Trial-by-trial changes in a nanobody modelled against the molybdopterin synthase sulfur carrier subunit

The target was the molybdopterin synthase sulfur carrier subunit from an Alphaproteobacteria bacterium, and the binder was a nanobody of 126 residues. Both chains are numbered sequentially from their first residue. The structures and the binding outcomes below are all computed; no laboratory measurement of affinity supports them.

Target sequence: MSGSITLTVNLFGAFRGHENGKPLTLSLPHGATLVQARSALKAALNDHPLIDDSALADETQILPEDAVFERDTQLAILPPVCGG

Starting design: QVQLVESGGGLVQAGGSLRLSCAVSGRTDGLSTVGWFRQAPGKEREFVATINWARGVTLYADSVKGRFTISRDTAKNMVFLQMNSLKIEDTALYYCAVEIIYVRRGSFKIIDEFYWGQGTQVTVSS

Co-folded model of the target and the binder:
Amino acid sequence: MSGSITLTVNLFGAFRGHENGKPLTLSLPHGATLVQARSALKAALNDHPLIDDSALADETQILPEDAVFERDTQLAILPPVCGG
Amino acid sequence: QVQLVESGGGLVQAGGSLRLSCAVSGRTDGLSTVGWFRQAPGKEREFVATINWARGVTLYADSVKGRFTISRDTAKNMVFLQMNSLKIEDTALYYCAVEIIYVRRGSFKIIDEFYWGQGTQVTVSS
């Protein structure tokens, strides 16, 4: 068993309506995928309709679709925005 | 910078209707949440209705559900609030507000900015 990791997810845009915008804490297995993280976020945010169109980012980049999480990580979730 | 100009407020009898408009101009890349808030005399500003600019997903305060409808025109950069079945309790200064989210070019830093209009008065009489 590789144990679990903690993802701390800062909320932006419409997602800030959840619990006065406090960051979400997710506990996931070591090696969890971006798909698994998005699924956990969707559950925690009561199936918010913007989750599937959102981007997850760490401190350096918007995460690619094949990202995996091997350690405790600080994230942001960004709703879709007007692209200009 | 972003500029917001509200219009459409006025005096209306209870049970009547008004339509508020907000023109959004200036730098509009990154528009995320756009919406309406209101402040009655002696009360704190409260959320009324919001719409996600890119996807059109809406959210309403419980006190206005079924009576108010937010909509947007992305070609004209306008947001609207159709207010039906108005009550005396809806009397307030109504503010248009927008949130801009973007990533600063050259570094990865998420910037989250909020802009407010000056407000338009809605007064509902008995």

In the starting model, the nanobody's three binding loops shared the site. In CDR1, Gly30 and Leu31 formed backbone-to-backbone hydrogen bonds with target Cys82, and the Thr33 side chain hydrogen-bonded to the backbone of target Ala14. In CDR2, Asn52, Trp53, Ala54, Arg55 and Val57 covered target residues Pro49, Leu50, Pro80, Val81 and Cys82, and Arg55 formed a salt bridge with target Asp53. In CDR3, Ile101 and Ile110 lay against target Phe12, Phe108 covered the stretch from Ala57 to Ile62, and Glu99 and Asp112 paired with target Arg16. Each trial below altered the working design, meaning the best-ranked version so far.

Trial 1. The mutations were T33N+I101V+F114D. In the working design, Thr33 hydrogen-bonded to the backbone of target Ala14, Ile101 lay against Phe12 and Pro79, and Phe114 rested on Arg16. The triple mutant underperformed in silico by a wide margin, and the working design was kept. The model gave no reliable placement for the new side chains, so the contacts do not explain the loss or show which mutation caused it.

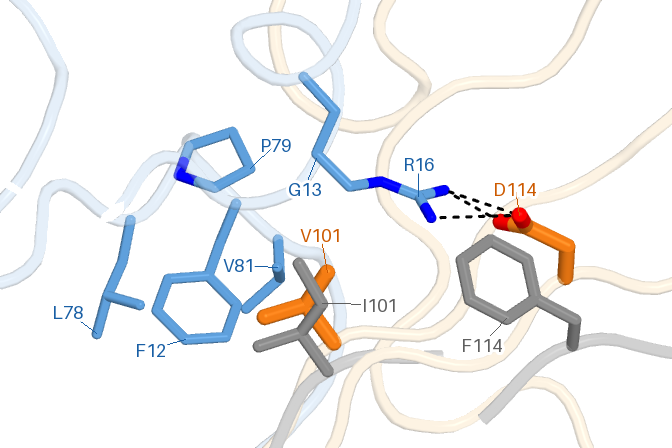
Close-up of I101V and F114D near target residues Phe12, Arg16 and Pro79, with the old side chains in gray, the new ones in orange and the target's residues in blue. In every panel, a dashed line is a polar contact in that particular model; the description keeps to bonds found in a majority of the models.

Trial 2. N52H was tested alone. Asn52, in CDR2, touched target Leu50 and hydrogen-bonded to the backbone of Pro80. Predicted affinity was essentially unchanged, so the working design stayed as it was. His52 kept both interactions and added side-chain contact with Pro80, but neighboring Ala54 lost its contacts with Pro80 and Val81. The gain and the losses may have offset each other.

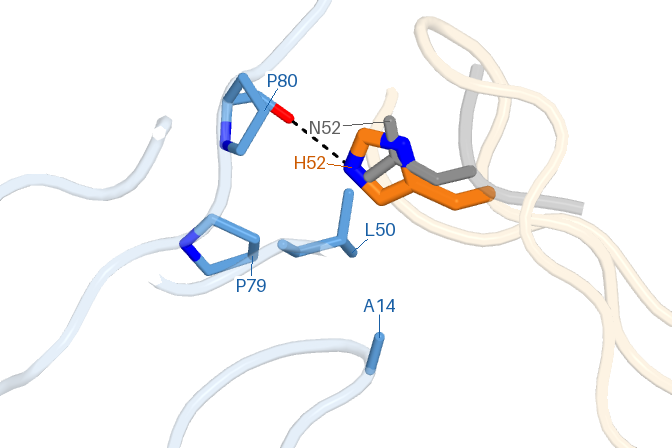
Close-up of N52H near target residues Ala14, Leu50, Pro79 and Pro80.

Trial 3. D29A was also a single mutation. Asp29, in CDR1, made only slight contact with target residues Cys82, Gly83 and Gly84. The mutant came out level with the working design in the prediction and was not carried forward. Ala29 made the same slight contacts, which suggests that the aspartate's charge was doing little there.

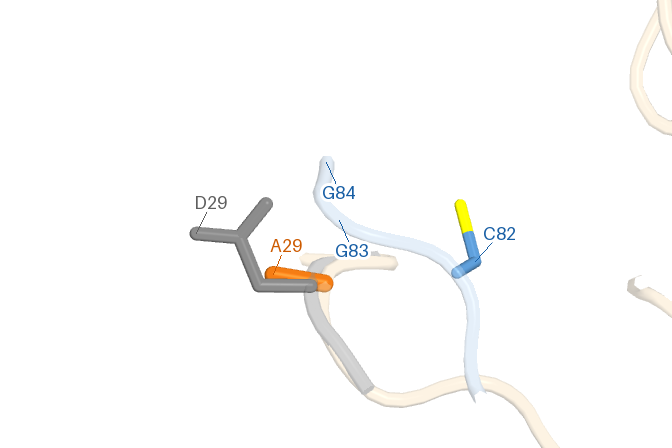
Close-up of D29A near target residues Cys82, Gly83 and Gly84.

Trial 4. The mutations were L31I+T33D+A54P. Leu31 shared a backbone hydrogen bond with target Cys82, Thr33 hydrogen-bonded to the backbone of Ala14, and Ala54 lay against Pro80 and Val81. The combination was predicted to boost binding and became the working design. Ile31 and Pro54 preserved the earlier contacts, while Asp33 kept its hydrogen bond and also touched Gly13 and Ala14. Unmutated Asp29 gained a hydrogen bond to the backbone of Gly84. These additions may have helped, but the three mutations cannot be credited separately.

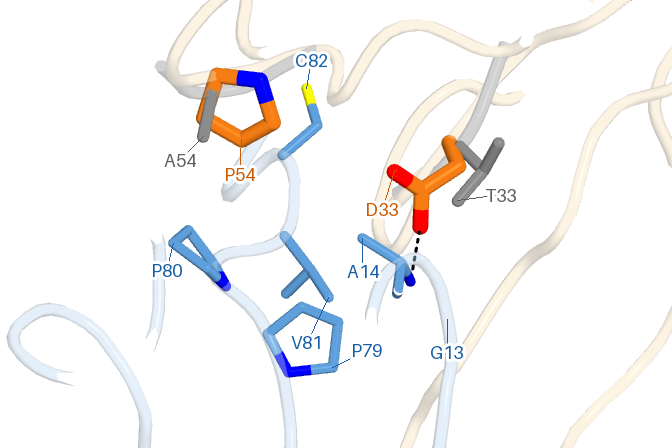
Close-up of T33D and A54P near target residues Gly13, Ala14, Pro80 and Val81.

Trial 5. T28R+S32Y+I101A were introduced together. Thr28 grazed target Cys82, Ser32 lightly touched Gly13 and the Pro79 to Val81 stretch, and Ile101 lay against Phe12 and Pro79. The mutant was expected to have greatly reduced affinity, and the working design was retained. No dependable arrangement emerged for the new residues. Alanine's smaller side chain may have given up nonpolar contact at position 101, but the two bulkier CDR1 residues could equally have contributed.

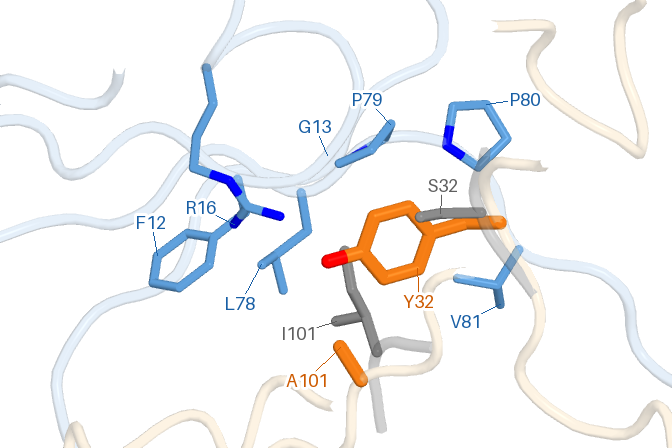
Close-up of S32Y and I101A near target residues Phe12, Gly13, Pro79 and Val81.

Trial 6. N52H was tried again, this time on the design carrying Ile31, Asp33 and Pro54. Asn52 still touched target Leu50 and hydrogen-bonded to the backbone of Pro80. The mutant outperformed the working design in silico and replaced it. His52 kept those interactions and reached Pro79 and Pro80 as well, consistent with its larger, aromatic side chain. Meanwhile, Asp29 lost its hydrogen bond to Gly84, and Asp33 lost its contact with Gly13 and its hydrogen bond to Ala14.

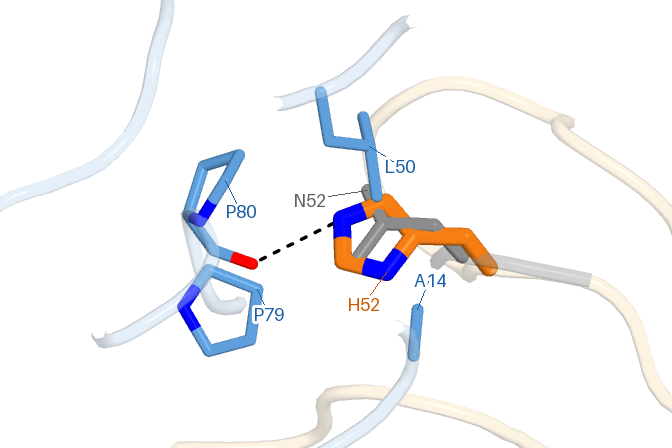
Close-up of N52H near target residues Ala14, Leu50, Pro79 and Pro80.

Trial 7. The mutations were R55K+I100V+R105E. Arg55, in CDR2, touched target Leu50 and Pro80 and formed a salt bridge with Asp53; Ile100 and Arg105, in CDR3, had no steady target contact. Predicted affinity barely moved, and the working design was kept. Lys55 retained the salt bridge and nearby contacts, as its matching positive charge would allow, while positions 100 and 105 remained without steady contact.

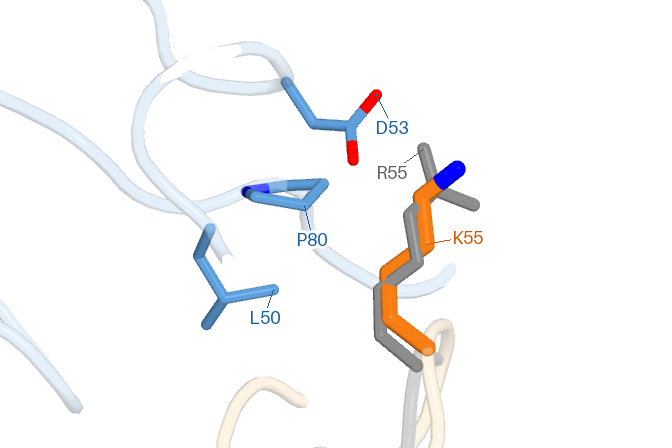
Close-up of R55K near target residues Leu50, Asp53 and Pro80.

Trial 8. R55N+V103A+I110R came next. Arg55 paired with target Asp53 and touched Leu50 and Pro80, Val103 had no steady contact, and Ile110 lay against Phe12 and Leu78. The mutant fell far behind in the prediction, leaving the working design in place. Its bound arrangement was not reliable enough to read new contacts. Losing a positive charge opposite Asp53 and placing one beside nonpolar Phe12 and Leu78 are both plausible causes, but they were not separated.

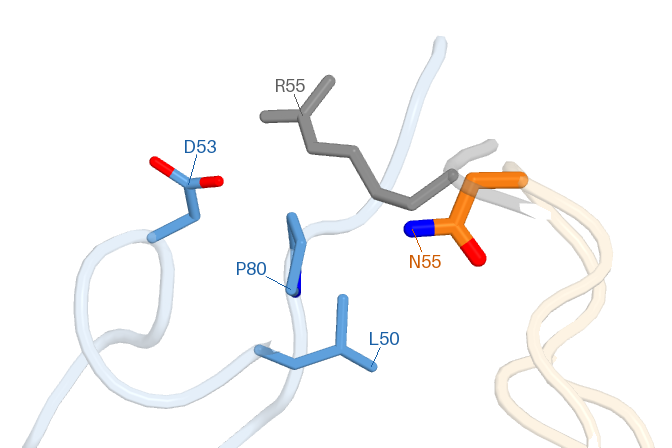
Close-up of R55N near target residues Leu50, Asp53 and Pro80.

Trial 9. P54W+V103E paired a CDR2 mutation with one in CDR3. Pro54 lay against target Val81, while Val103 had no steady contact. Predicted affinity was much lower, and the working design did not change. The model could not place either new residue with confidence. Tryptophan's much greater bulk may have been hard to accommodate beside Val81, although the added charge at position 103 was not ruled out.

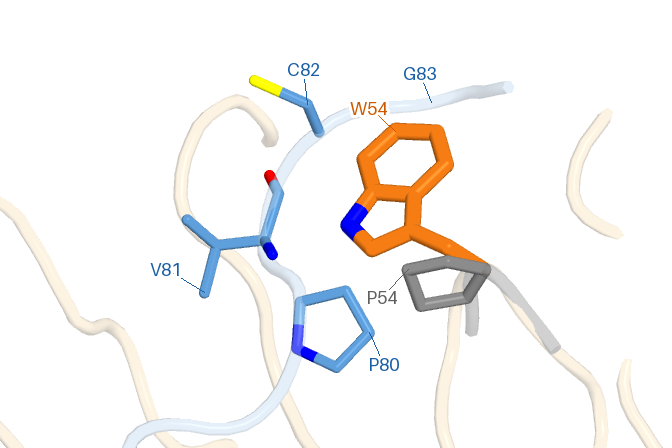
Close-up of P54W near target residues Pro80, Val81, Cys82 and Gly83.

Trial 10. The mutations were R55K+L59Y+F108L. Arg55 held target Asp53, Leu59 touched Gly17, and Phe108 spanned Ala57, Glu59, Thr60, Gln61 and Ile62. The combination was predicted to diminish binding, so it was not adopted. Lys55 kept its salt bridge. Tyr59 moved to His48, gaining contact and a hydrogen bond, while Leu108 lost Ala57 and Ile62. Leucine's smaller, nonaromatic side chain may have covered less of the target, though L59Y could also have mattered.

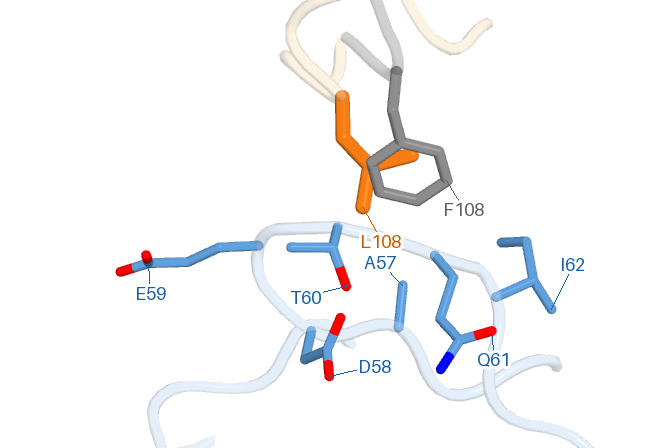
Close-up of F108L near target residues Ala57, Glu59, Thr60, Gln61 and Ile62.

Trial 11. V57F+I101P altered CDR2 and CDR3. Val57 lay against target Pro49 and Leu50, and Ile101 against Phe12 and Pro79. The double mutant came out far behind in the prediction, and the working design stood. Phe57 kept its partners, but Pro101 exchanged Phe12 and Pro79 for Val81. Asp33 regained its Gly13 contact and Ala14 hydrogen bond, while Phe47, Arg55 and Phe108 lost contacts with His18, Pro80 and Ala57, respectively. The lost nonpolar contact at position 101 is one likely contributor.

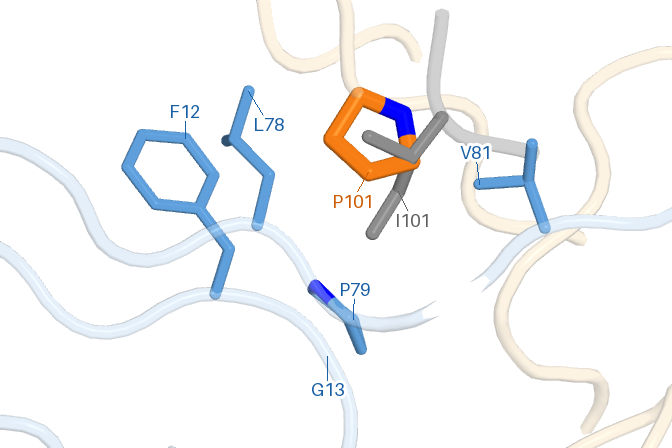
Close-up of I101P near target residues Phe12, Leu78, Pro79 and Val81.

Trial 12. R55K was tested by itself. Arg55 touched target Leu50 and Pro80 and formed a salt bridge with Asp53. The mutant performed about as well as the working design in silico and was not carried forward. Lys55 preserved the salt bridge and touched Leu50, Asp53 and Pro80, suggesting that either positively charged side chain can serve here.

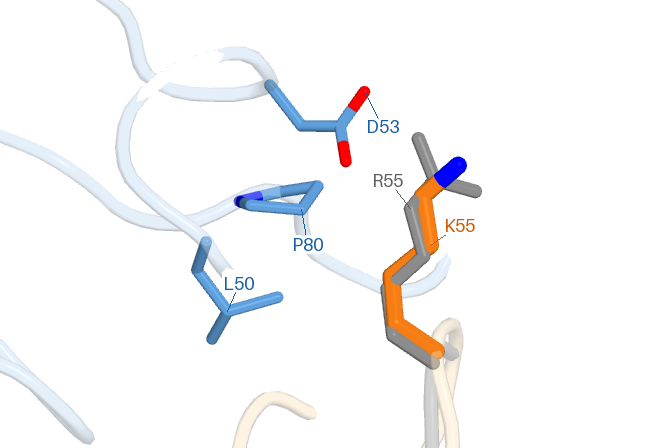
Close-up of R55K near target residues Leu50, Asp53 and Pro80.

Trial 13. The mutations were D33T+P54I+R55K. Asp33 touched target Ala14, Pro54 lay against Val81, and Arg55 paired with Asp53. Affinity was expected to be sharply reduced, and the working design was retained. No trustworthy contacts could be read for the new side chains. Because R55K alone had been neutral, suspicion falls on D33T, P54I or their combination, but the contacts do not say which.

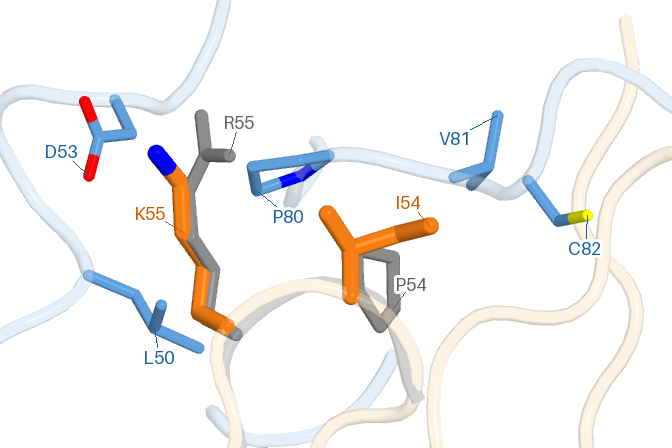
Close-up of P54I and R55K near target residues Leu50, Asp53, Pro80 and Val81.

Trial 14. D29A+S107P combined a CDR1 mutation with one in CDR3. Asp29 only grazed target Cys82 and Gly83, and Ser107 had no steady contact. The pair came out ahead in the prediction and became the working design. Ala29 still made only slight contact, now including Gly84, and Pro107 remained without a steady partner. The contacts do not explain the gain, and the two mutations cannot be credited separately.

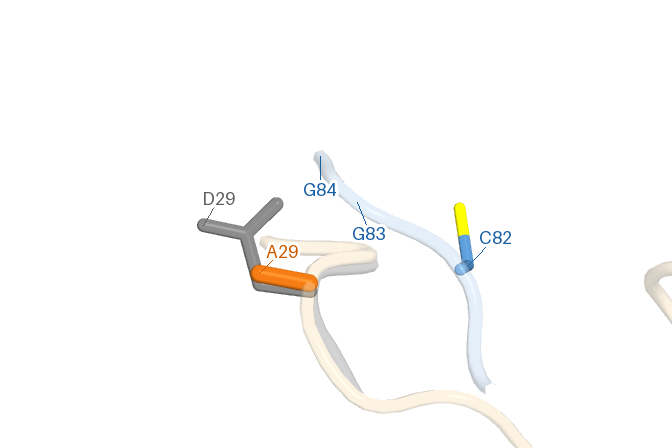
Close-up of D29A near target residues Cys82, Gly83 and Gly84.

Trial 15. A29L+H52D+G106S were made together. Ala29 lightly touched the target's Cys82 to Gly84 tail, His52 touched Leu50 and Pro80 and hydrogen-bonded to the Pro80 backbone, and Gly106 had no steady contact. The mutant underperformed severely in silico, so the working design was kept. Leu29 settled against Gly84, but Asp52 retained only Leu50; Ser106 gained nothing. Losing the Pro80 interactions probably hurt, although the other mutations may have contributed.

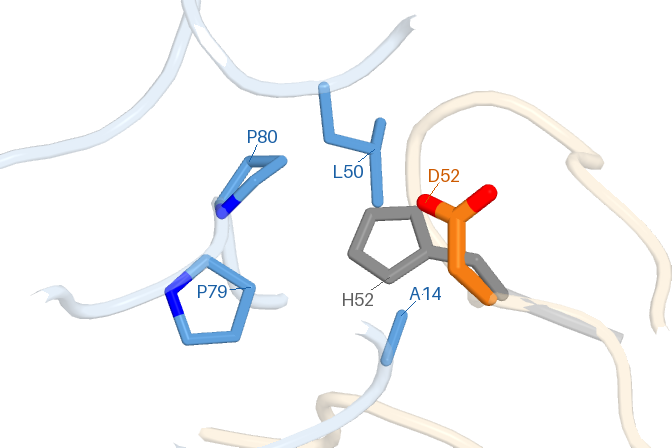
Close-up of H52D near target residues Ala14, Leu50, Pro79 and Pro80.

Trial 16. I31P was a single mutation in CDR1. Ile31 shared a backbone hydrogen bond with target Cys82. Predicted affinity dropped steeply, and the working design remained. Pro31 had no steady contact, and neighboring Gly30 lost its own backbone hydrogen bond with Cys82. Asp33 regained its Gly13 and Ala14 interactions and Phe114 touched Arg16, but this did not compensate. The likely reason is proline's reduced capacity for backbone hydrogen bonding.

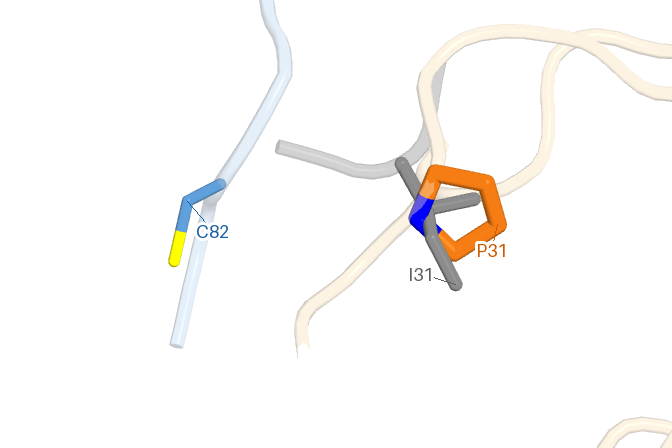
Close-up of I31P near target residue Cys82.

Trial 17. A29G+F108N changed CDR1 and CDR3. Ala29 grazed target residues Cys82 to Gly84, while Phe108 covered Ala57, Glu59, Thr60, Gln61 and Ile62. The double mutant was predicted to bind far less well and was not adopted. Gly29 kept the same slight contacts. Asn108 gained a hydrogen bond to the Asp58 backbone but lost Ala57 and Ile62, so its smaller, polar side chain probably gave up useful nonpolar contact.

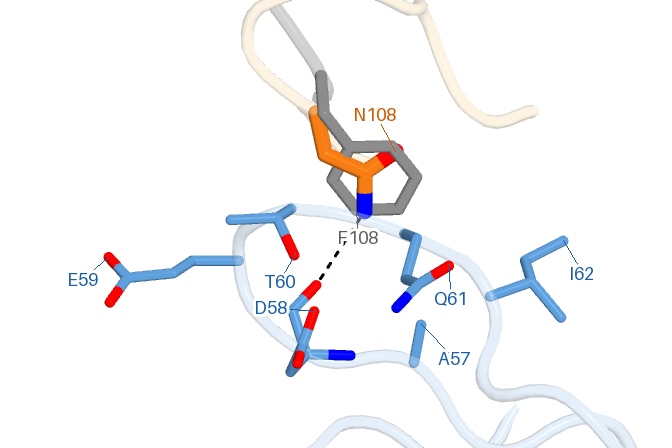
Close-up of F108N near target residues Ala57, Asp58, Glu59, Thr60, Gln61 and Ile62.

The best design overall was the one adopted in trial 14. It differed from the start by D29A, L31I, T33D, N52H, A54P and S107P, and was predicted to bind far better.

Final design: QVQLVESGGGLVQAGGSLRLSCAVSGRTAGISDVGWFRQAPGKEREFVATIHWPRGVTLYADSVKGRFTISRDTAKNMVFLQMNSLKIEDTALYYCAVEIIYVRRGPFKIIDEFYWGQGTQVTVSS

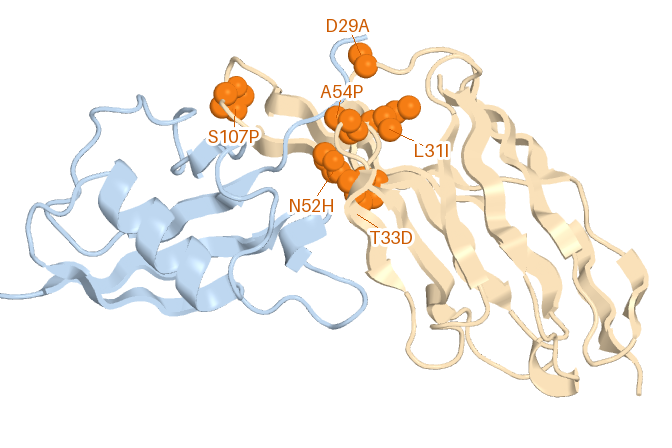
The whole final complex, with the target in pale blue, the binder in pale orange and the side chains that differ from the start shown as orange spheres.

What this target wants from a binder, according to these predictions, begins with CDR1. The models favor backbone hydrogen bonds from positions 30 and 31 to target Cys82; proline at 31 should be avoided. Asp33 belonged to a successful combination, but its separate value is unproven. Position 29 needs little more than a small side chain, and the benefit seen with Ala29 came alongside Pro107.

In CDR2, His52 suits the Leu50 and Pro80 surface, although its advantage appeared only after the trial 4 mutations. Aspartate there is best avoided, with the caution that it was tested in a group. Compact Pro54 is favored beside Val81, while tryptophan and isoleucine appeared only in weaker combinations. Position 55 needs a positive charge for Asp53, and arginine and lysine performed alike.

In CDR3, a broad aromatic side chain at 108 is favored over the Ala57 to Ile62 stretch. Ile101 and Ile110 supply nonpolar contact near Phe12; every replacement tried at either position ranked far worse, though always with other mutations. Glu99 and Asp112 offer negative charges to Arg16, a sensible pairing to keep, but neither was varied.